# A nanobody against a helical face of an SCP2 domain

The site on this bacterial SCP2 domain-containing protein posed a problem of mixed chemistry. Its helices exposed leucine, isoleucine and methionine close to lysines and aspartates, so a binder had to cover apolar surface without stranding charged groups away from water.

Target sequence: METHMSDINECLKAANDFKDKMNDNLKVRKLLKRWNPLIHFDTRDSDIKLSFGMSGGMAVSVESGHVGNAELTVTFPTAKDLVDMFYGKLDPTPMYLSGDILVKGHQADVIKLDAITMIIWPEK

Starting nanobody: QVQLQESGGGLVQAGGSLRLSCAASGNLDSVFYTGWYRQAPGKEREFVAGITPRATFYADSVKGRFTISRDNAKNTVYLQMNSLKPEDTAVYYCAALDLEEDVWYWGQGTQVTVSS

Predicted starting complex, target first:
Amino acid sequence: METHMSDINECLKAANDFKDKMNDNLKVRKLLKRWNPLIHFDTRDSDIKLSFGMSGGMAVSVESGHVGNAELTVTFPTAKDLVDMFYGKLDPTPMYLSGDILVKGHQADVIKLDAITMIIWPEK
Amino acid sequence: QVQLQESGGGLVQAGGSLRLSCAASGNLDSVFYTGWYRQAPGKEREFVAGITPRATFYADSVKGRFTISRDNAKNTVYLQMNSLKPEDTAVYYCAALDLEEDVWYWGQGTQVTVSS
């Protein structure tokens, strides 16, 4: 069984779908124009690592692995949870506050991520 | 600029209830999140409850006793506090995150005192 390879491919597809969806949204661009993070995502249940770069309210990179230096790292319990966040099926703020998602960064960063998911996936 | 004004604090007996209000004014176009925080003397400010357009969420210590809600017509967020305990005694602050300006706005706070 190749569960880890299947999981990384699903996470990368979800991250790229999220990138494409947010880059088509003028509200995201306007609201987050001052937020320029490099985000490291990973999971506790598997060896999933990816890097999501943003500039001026736009996603500019999605890469496998933890590349570069990130001030924001978000660790999900499972690969499914990470995929669900990218598709707006999971709200990261409540999970962060319960301790299910671990964040190296600020609460505001989780709220901004949550805002993107809600804006681009309004029919949760 | 966003201004937040809390109200509804006071003295109440243990087991009692209070409802706090957080009235928001100014340019609210980029305010996404509003939350309640509290600070007891000598302690750090701690999260109590939060609300976004899609969800509400609570600290474990208040879950089941406190309810956050929003009246969009009045630009007001409420905190209904039931089954109050002396440990809930604190100054309660309303806070809002302005996404575009990337800043937090805070109210002045309202005192809640729960006597045993």

Nothing was measured at the bench; all structures and outcomes here are computed predictions. Each round applied one or more swaps to the baseline, the best design up to that point. Numbering is sequential along each chain and follows no antibody scheme.

## Round 1: F32Y

Binder F32, in CDR1, rested against target A115 and M118. F32Y left the predicted hold on the target about as it was, and the baseline stood. The tyrosine added contact with target I111 and a hydrogen bond to D114, which perhaps only repaid the cost of taking those polar groups out of water.

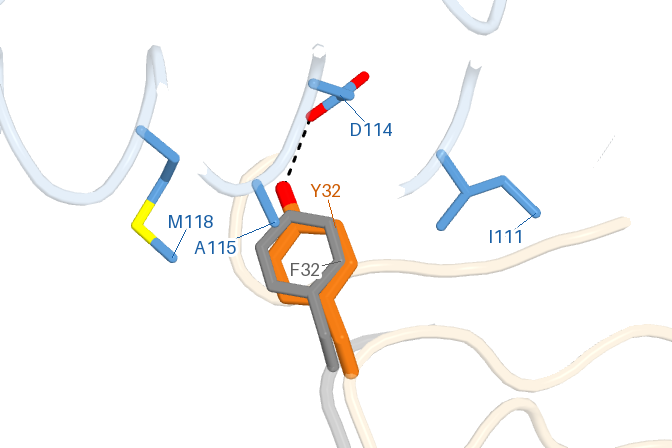
F32Y, with the old side chain gray, the new one orange, and target I111, D114, A115 and M118 blue. Throughout, dashed lines are the polar contacts of just the one model drawn; the text counts only contacts that most of the models share.

## Round 2: R54L

Binder R54, in CDR2, formed a salt bridge with target D91, lay against M118, and hydrogen-bonded to T117 and the W121 backbone. R54L was predicted to be strongly affinity-lowering and was dropped. No reliable pose emerged, plausibly because leucine could supply neither the charge nor the hydrogen bonds.

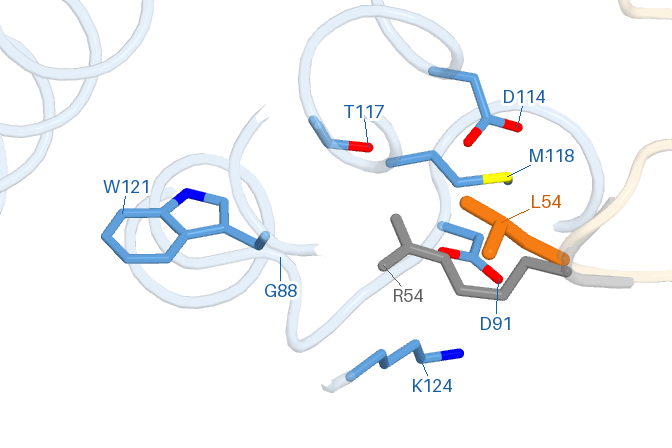
R54L laid onto the earlier design's pose, near target D91, T117, M118 and W121.

## Round 3: E100M

In CDR3, binder E100 paired with target K30 and K33 and touched L31. The E100M variant was modelled as about as good a binder as the baseline, which was retained. Methionine leaned on target K30 and L31 without the salt bridges, suggesting that these had contributed little net stability.

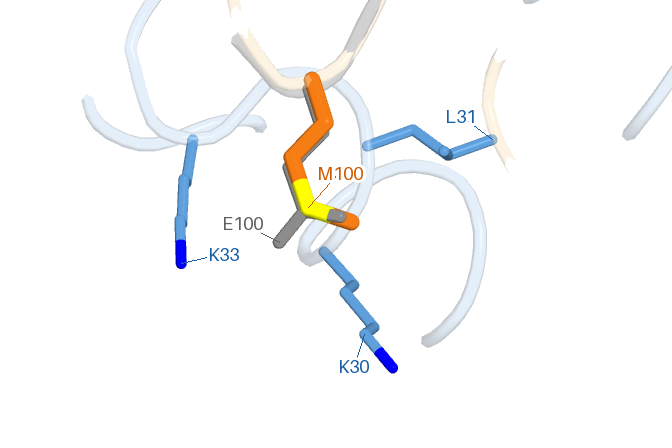
E100M beside target K30, L31 and K33.

## Round 4: D102Y

Binder D102, also in CDR3, made a salt bridge with target K112. The D102Y variant lost much of its predicted affinity and was discarded. It could not be placed with confidence; the missing charge, the added bulk or both may have been responsible.

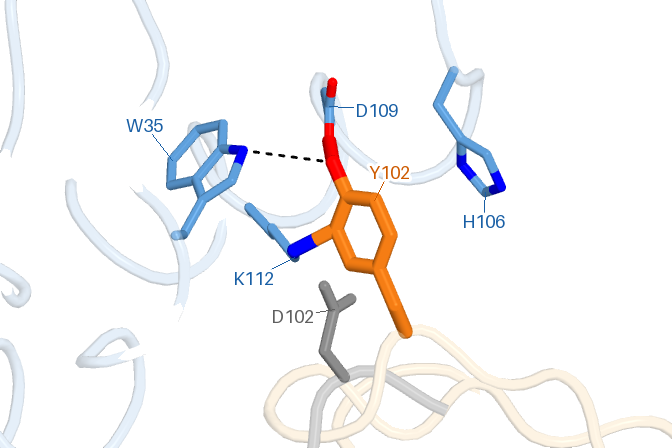
D102Y with target W35, H106, D109 and K112.

## Round 5: F32I/R54L/W104F

Binder F32 touched target A115 and M118, R54 paired with target D91, and W104 in CDR3 covered target A108 and I111. The F32I/R54L/W104F variant was predicted to bind far worse and was set aside. Its pose was uncertain. R54L had been damaging alone, so the other swaps could not be judged.

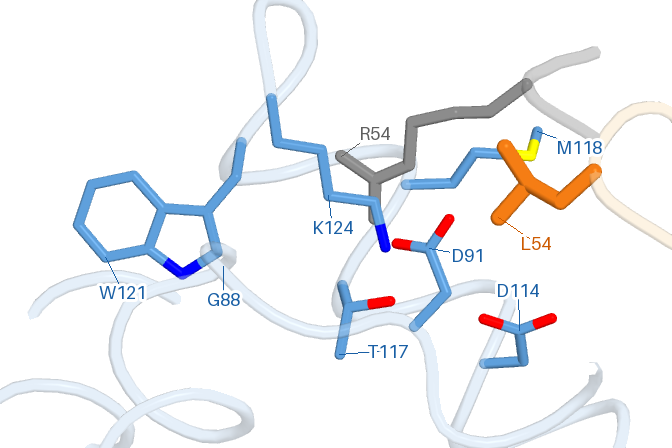
The R54L swap of this variant, among target D91, D114, T117 and M118.

## Round 6: P53S/R54H/D102E

Binder P53 sat against target M118, while R54 and D102 paired with target D91 and K112, respectively. P53S/R54H/D102E left the computed hold far looser and was rejected. No dependable geometry resulted. Histidine, shorter than arginine and mostly neutral, was a likely culprit, although no swap was isolated.

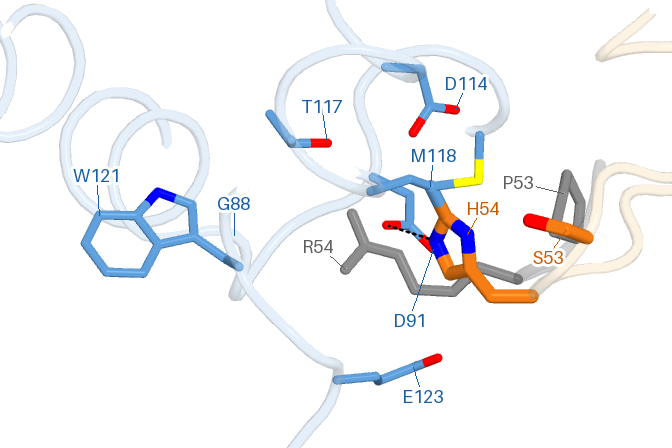
R54H and P53S near target D91, T117, M118 and W121.

## Round 7: Y33I

Binder Y33, in CDR1, lay on target I111. The prediction classed Y33I as sharply affinity-lowering, and tyrosine stayed. Isoleucine still reached target I111, but binder L97 lost target A108, and binder E100 lost target K30. An aromatic ring here may have helped to seat CDR3.

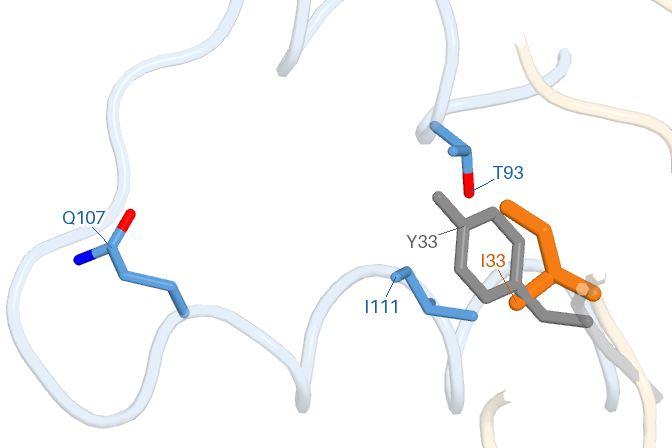
Y33I facing target T93, Q107 and I111.

## Round 8: L97F

Binder L97, in CDR3, contacted target A108 and I111. The L97F variant was a better predicted binder than the baseline and replaced it. Phenylalanine kept those contacts and reached target K112, while binder L99 gained target A115 and binder E100 gave up a backbone hydrogen bond. The larger ring probably filled the space along the helix more completely.

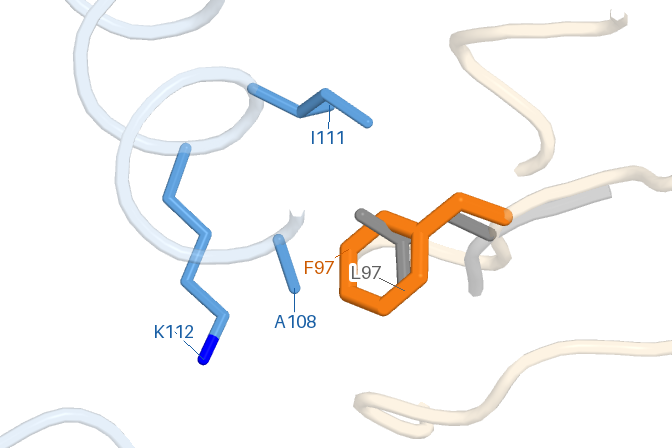
L97F against target A108, I111 and K112.

## Round 9: E101M

Binder E101 formed a salt bridge from CDR3 to target R34. The E101M variant roughly kept its predicted affinity and was not adopted. Methionine only grazed the arginine, so the ion pair appeared dispensable, as is common where water competes for the charges.

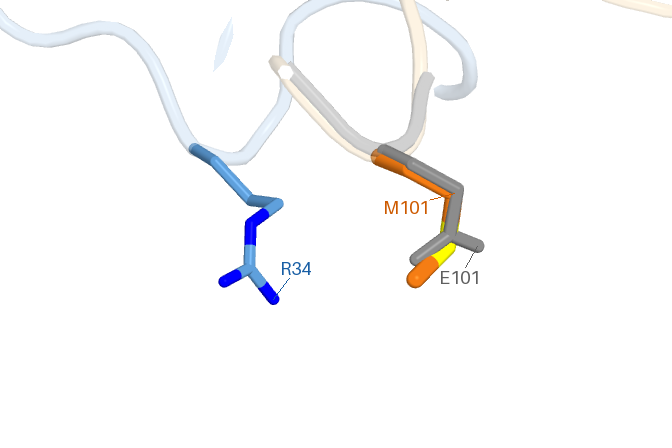
E101M beside target R34.

## Round 10: W104T

Binder W104 now lay across target Q107 and I111. The W104T variant bound far worse in the model, so tryptophan remained. Threonine made no persistent contact with the target and was presumably too short to replace the broad indole ring.

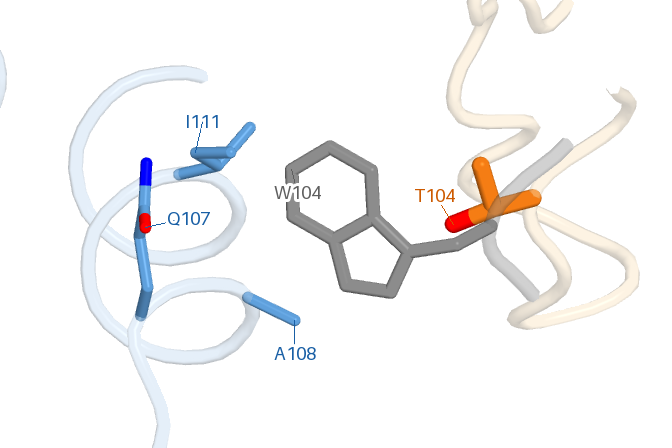
W104T with target Q107, A108 and I111.

## Round 11: E100Y

Binder E100 paired with target K30 and touched L31. E100Y left the predicted hold essentially unchanged, and the baseline stood. Tyrosine settled against target L31 and R34. As with methionine, packing may have made up for a modest electrostatic loss.

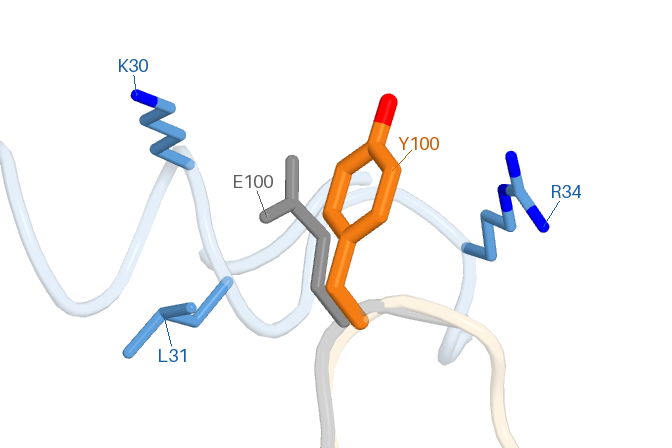
E100Y near target K30, L31 and R34.

## Round 12: F97D

Binder F97 covered target A108, I111 and K112. F97D was computed to be severely affinity-lowering and was discarded. The variant found no convincing pose. Despite the nearby lysine, a small charged group probably suited this largely apolar patch much less than leucine or phenylalanine did.

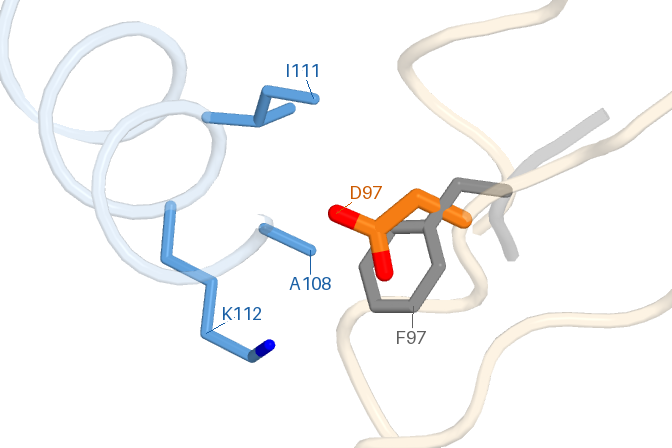
F97D opposite target A108, I111 and K112.

## Round 13: T52I/R54A/F97L

Binder T52 brushed target D114 and M118, R54 bridged to target D91, and F97 spanned target A108, I111 and K112. The T52I/R54A/F97L variant was a far worse predicted binder than the baseline and was dropped. Binder I52 and A54 both touched target M118, but the salt bridge vanished, and binder L97 no longer reached target K112. Losing the arginine and undoing L97F probably both contributed.

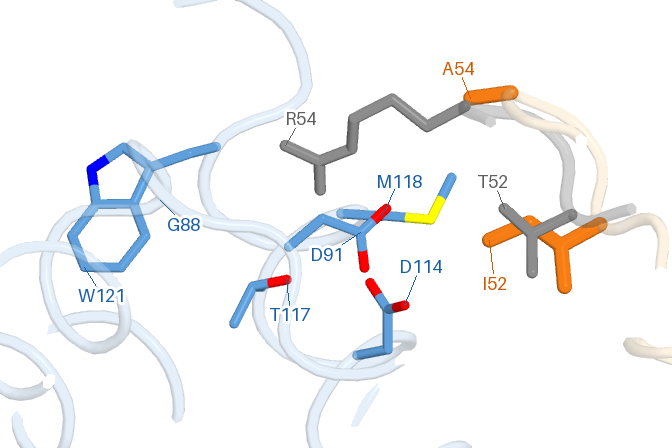
R54A and T52I near target D91, D114 and M118.

## Round 14: F32L

Binder F32 now contacted target I111, D114, A115 and M118. The F32L variant gained predicted affinity and became the baseline, carrying F97 with it. Leucine kept target A115 and M118 and traded I111 and D114 for I119, while binder T52 closed onto target M118. This more apolar set of neighbours may explain the gain.

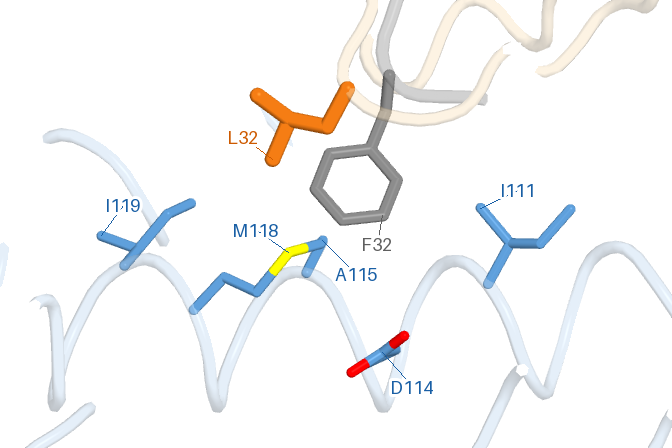
F32L among target I111, D114, A115, M118 and I119.

## Round 15: L32I/F97Y/E100R

Binder L32 touched target A115, M118 and I119, F97 lay on target A108, I111 and K112, and E100 paired with target K30 and K33. The L32I/F97Y/E100R variant was predicted to bind far worse and was not kept. Isoleucine lost target M118 and I119, tyrosine retained the ring's contacts, and arginine put a positive charge near the lysines. The blame could not be apportioned.

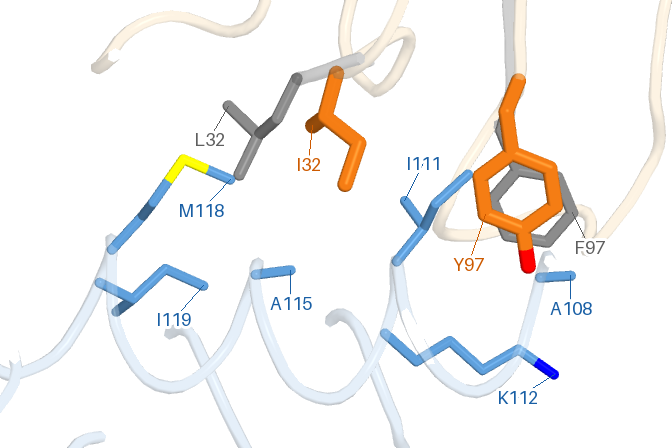
F97Y and L32I along target A108, I111, K112, A115, M118 and I119.

## Round 16: R54W

Binder R54 paired with target D91 and hydrogen-bonded to the backbone of G88, T117 and W121. R54W left the modelled hold much looser, and arginine stayed. Tryptophan lay on target A115, M118 and I119, while binder L32 lost its contacts with A115 and M118. Apolar bulk apparently could not replace the polar network and may have crowded its neighbour.

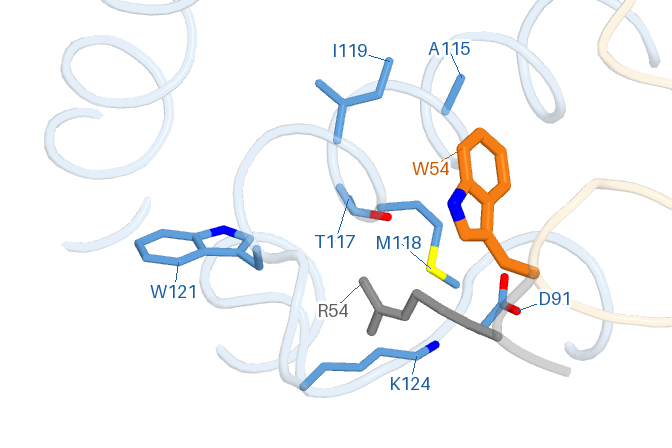
R54W with target D91, A115, M118 and I119.

## Round 17: L32Y/Y33W/F57Y

Binder L32 met target A115, M118 and I119, Y33 met target T93 and I111, and F57 in CDR2 covered target T93, P94 and L97. L32Y/Y33W/F57Y was predicted to be affinity-enhancing and became the baseline.

Binder Y32 hydrogen-bonded to target D114, W33 kept the old ring's partners, and Y57 added a hydrogen bond to target D91. Binder R54 also gained a salt bridge with target D114, though it had done so in the unsuccessful round 15 too. Fuller pairing of the aspartates or the larger ring at position 33 may have helped, but no single swap could be credited.

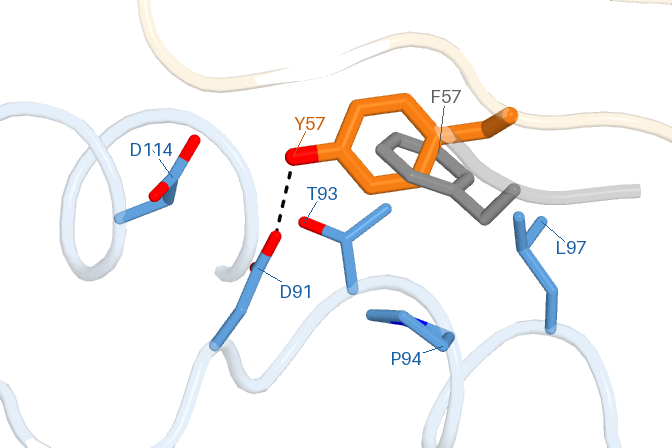
The F57Y swap of this variant, with target D91, T93, P94, L97 and D114.

## Round 18: F97H/L99P/E100D

Binder F97 lay on target A108, I111 and K112, and L99 nestled among target L31, L32, K112 and A115. Binder E100 paired with target K30 and made a backbone hydrogen bond to L31. The F97H/L99P/E100D variant was modelled as a far poorer binder than the baseline and was rejected. Its placement was unreliable, leaving the cause open: proline may have distorted CDR3, and histidine may have been too polar.

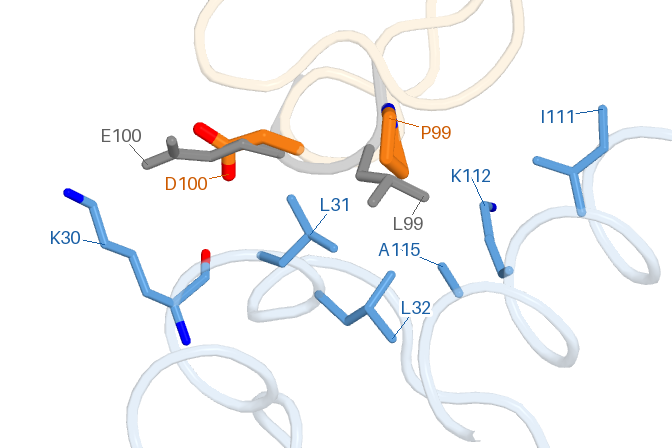
E100D and L99P near target K30, L31, L32, K112 and A115.

## Round 19: Y32F

Binder Y32 hydrogen-bonded to target D114 and touched A115. The Y32F variant kept about the same computed affinity, and the baseline stood. Phenylalanine lost the hydrogen bond but added contact with target I111 and M118. As in round 1, the hydroxyl seemed to bring no net advantage.

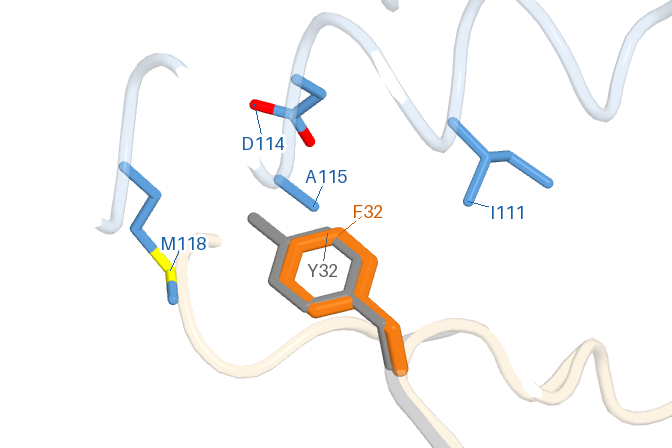
Y32F beside target I111, D114, A115 and M118.

## The final design and the site's preferences

The best design came from round 17 and differed from the start by F32Y/Y33W/F57Y/L97F. It was predicted to bind far better than the starting nanobody, and its interface was modelled with confidence.

Final sequence: QVQLQESGGGLVQAGGSLRLSCAASGNLDSVYWTGWYRQAPGKEREFVAGITPRATYYADSVKGRFTISRDNAKNTVYLQMNSLKPEDTAVYYCAAFDLEEDVWYWGQGTQVTVSS

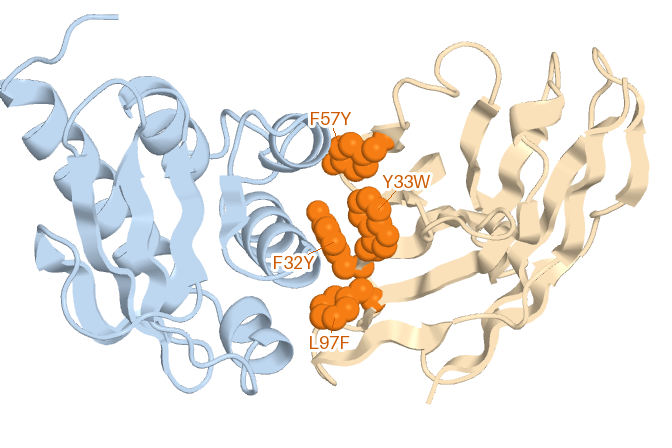
The final complex, with the target pale blue, the binder pale orange, and side chains that differ from the start as orange spheres.

The predictions favored broad aromatic side chains around target I111: phenylalanine at binder position 97, tryptophan at 104, and tyrosine or tryptophan at 33. They also favored keeping binder R54 opposite target D91 and binder D102 opposite target K112. Binder Y57 offered a ring for target P94 and L97 and a hydroxyl for D91, and binder L99 supplied apolar contact, although neither position was tested alone.

There was more freedom at binder position 32, where leucine beat phenylalanine in one background and tyrosine matched phenylalanine in two others. Binder positions 100 and 101 could each give up their charge with little predicted effect, so salt bridges were evidently unequal in value. The changes to avoid, according to the predictions, were replacing binder R54, shrinking the rings at 33 or 104 to short branched side chains, placing aspartate at 97, and exchanging D102 for a bulky neutral residue.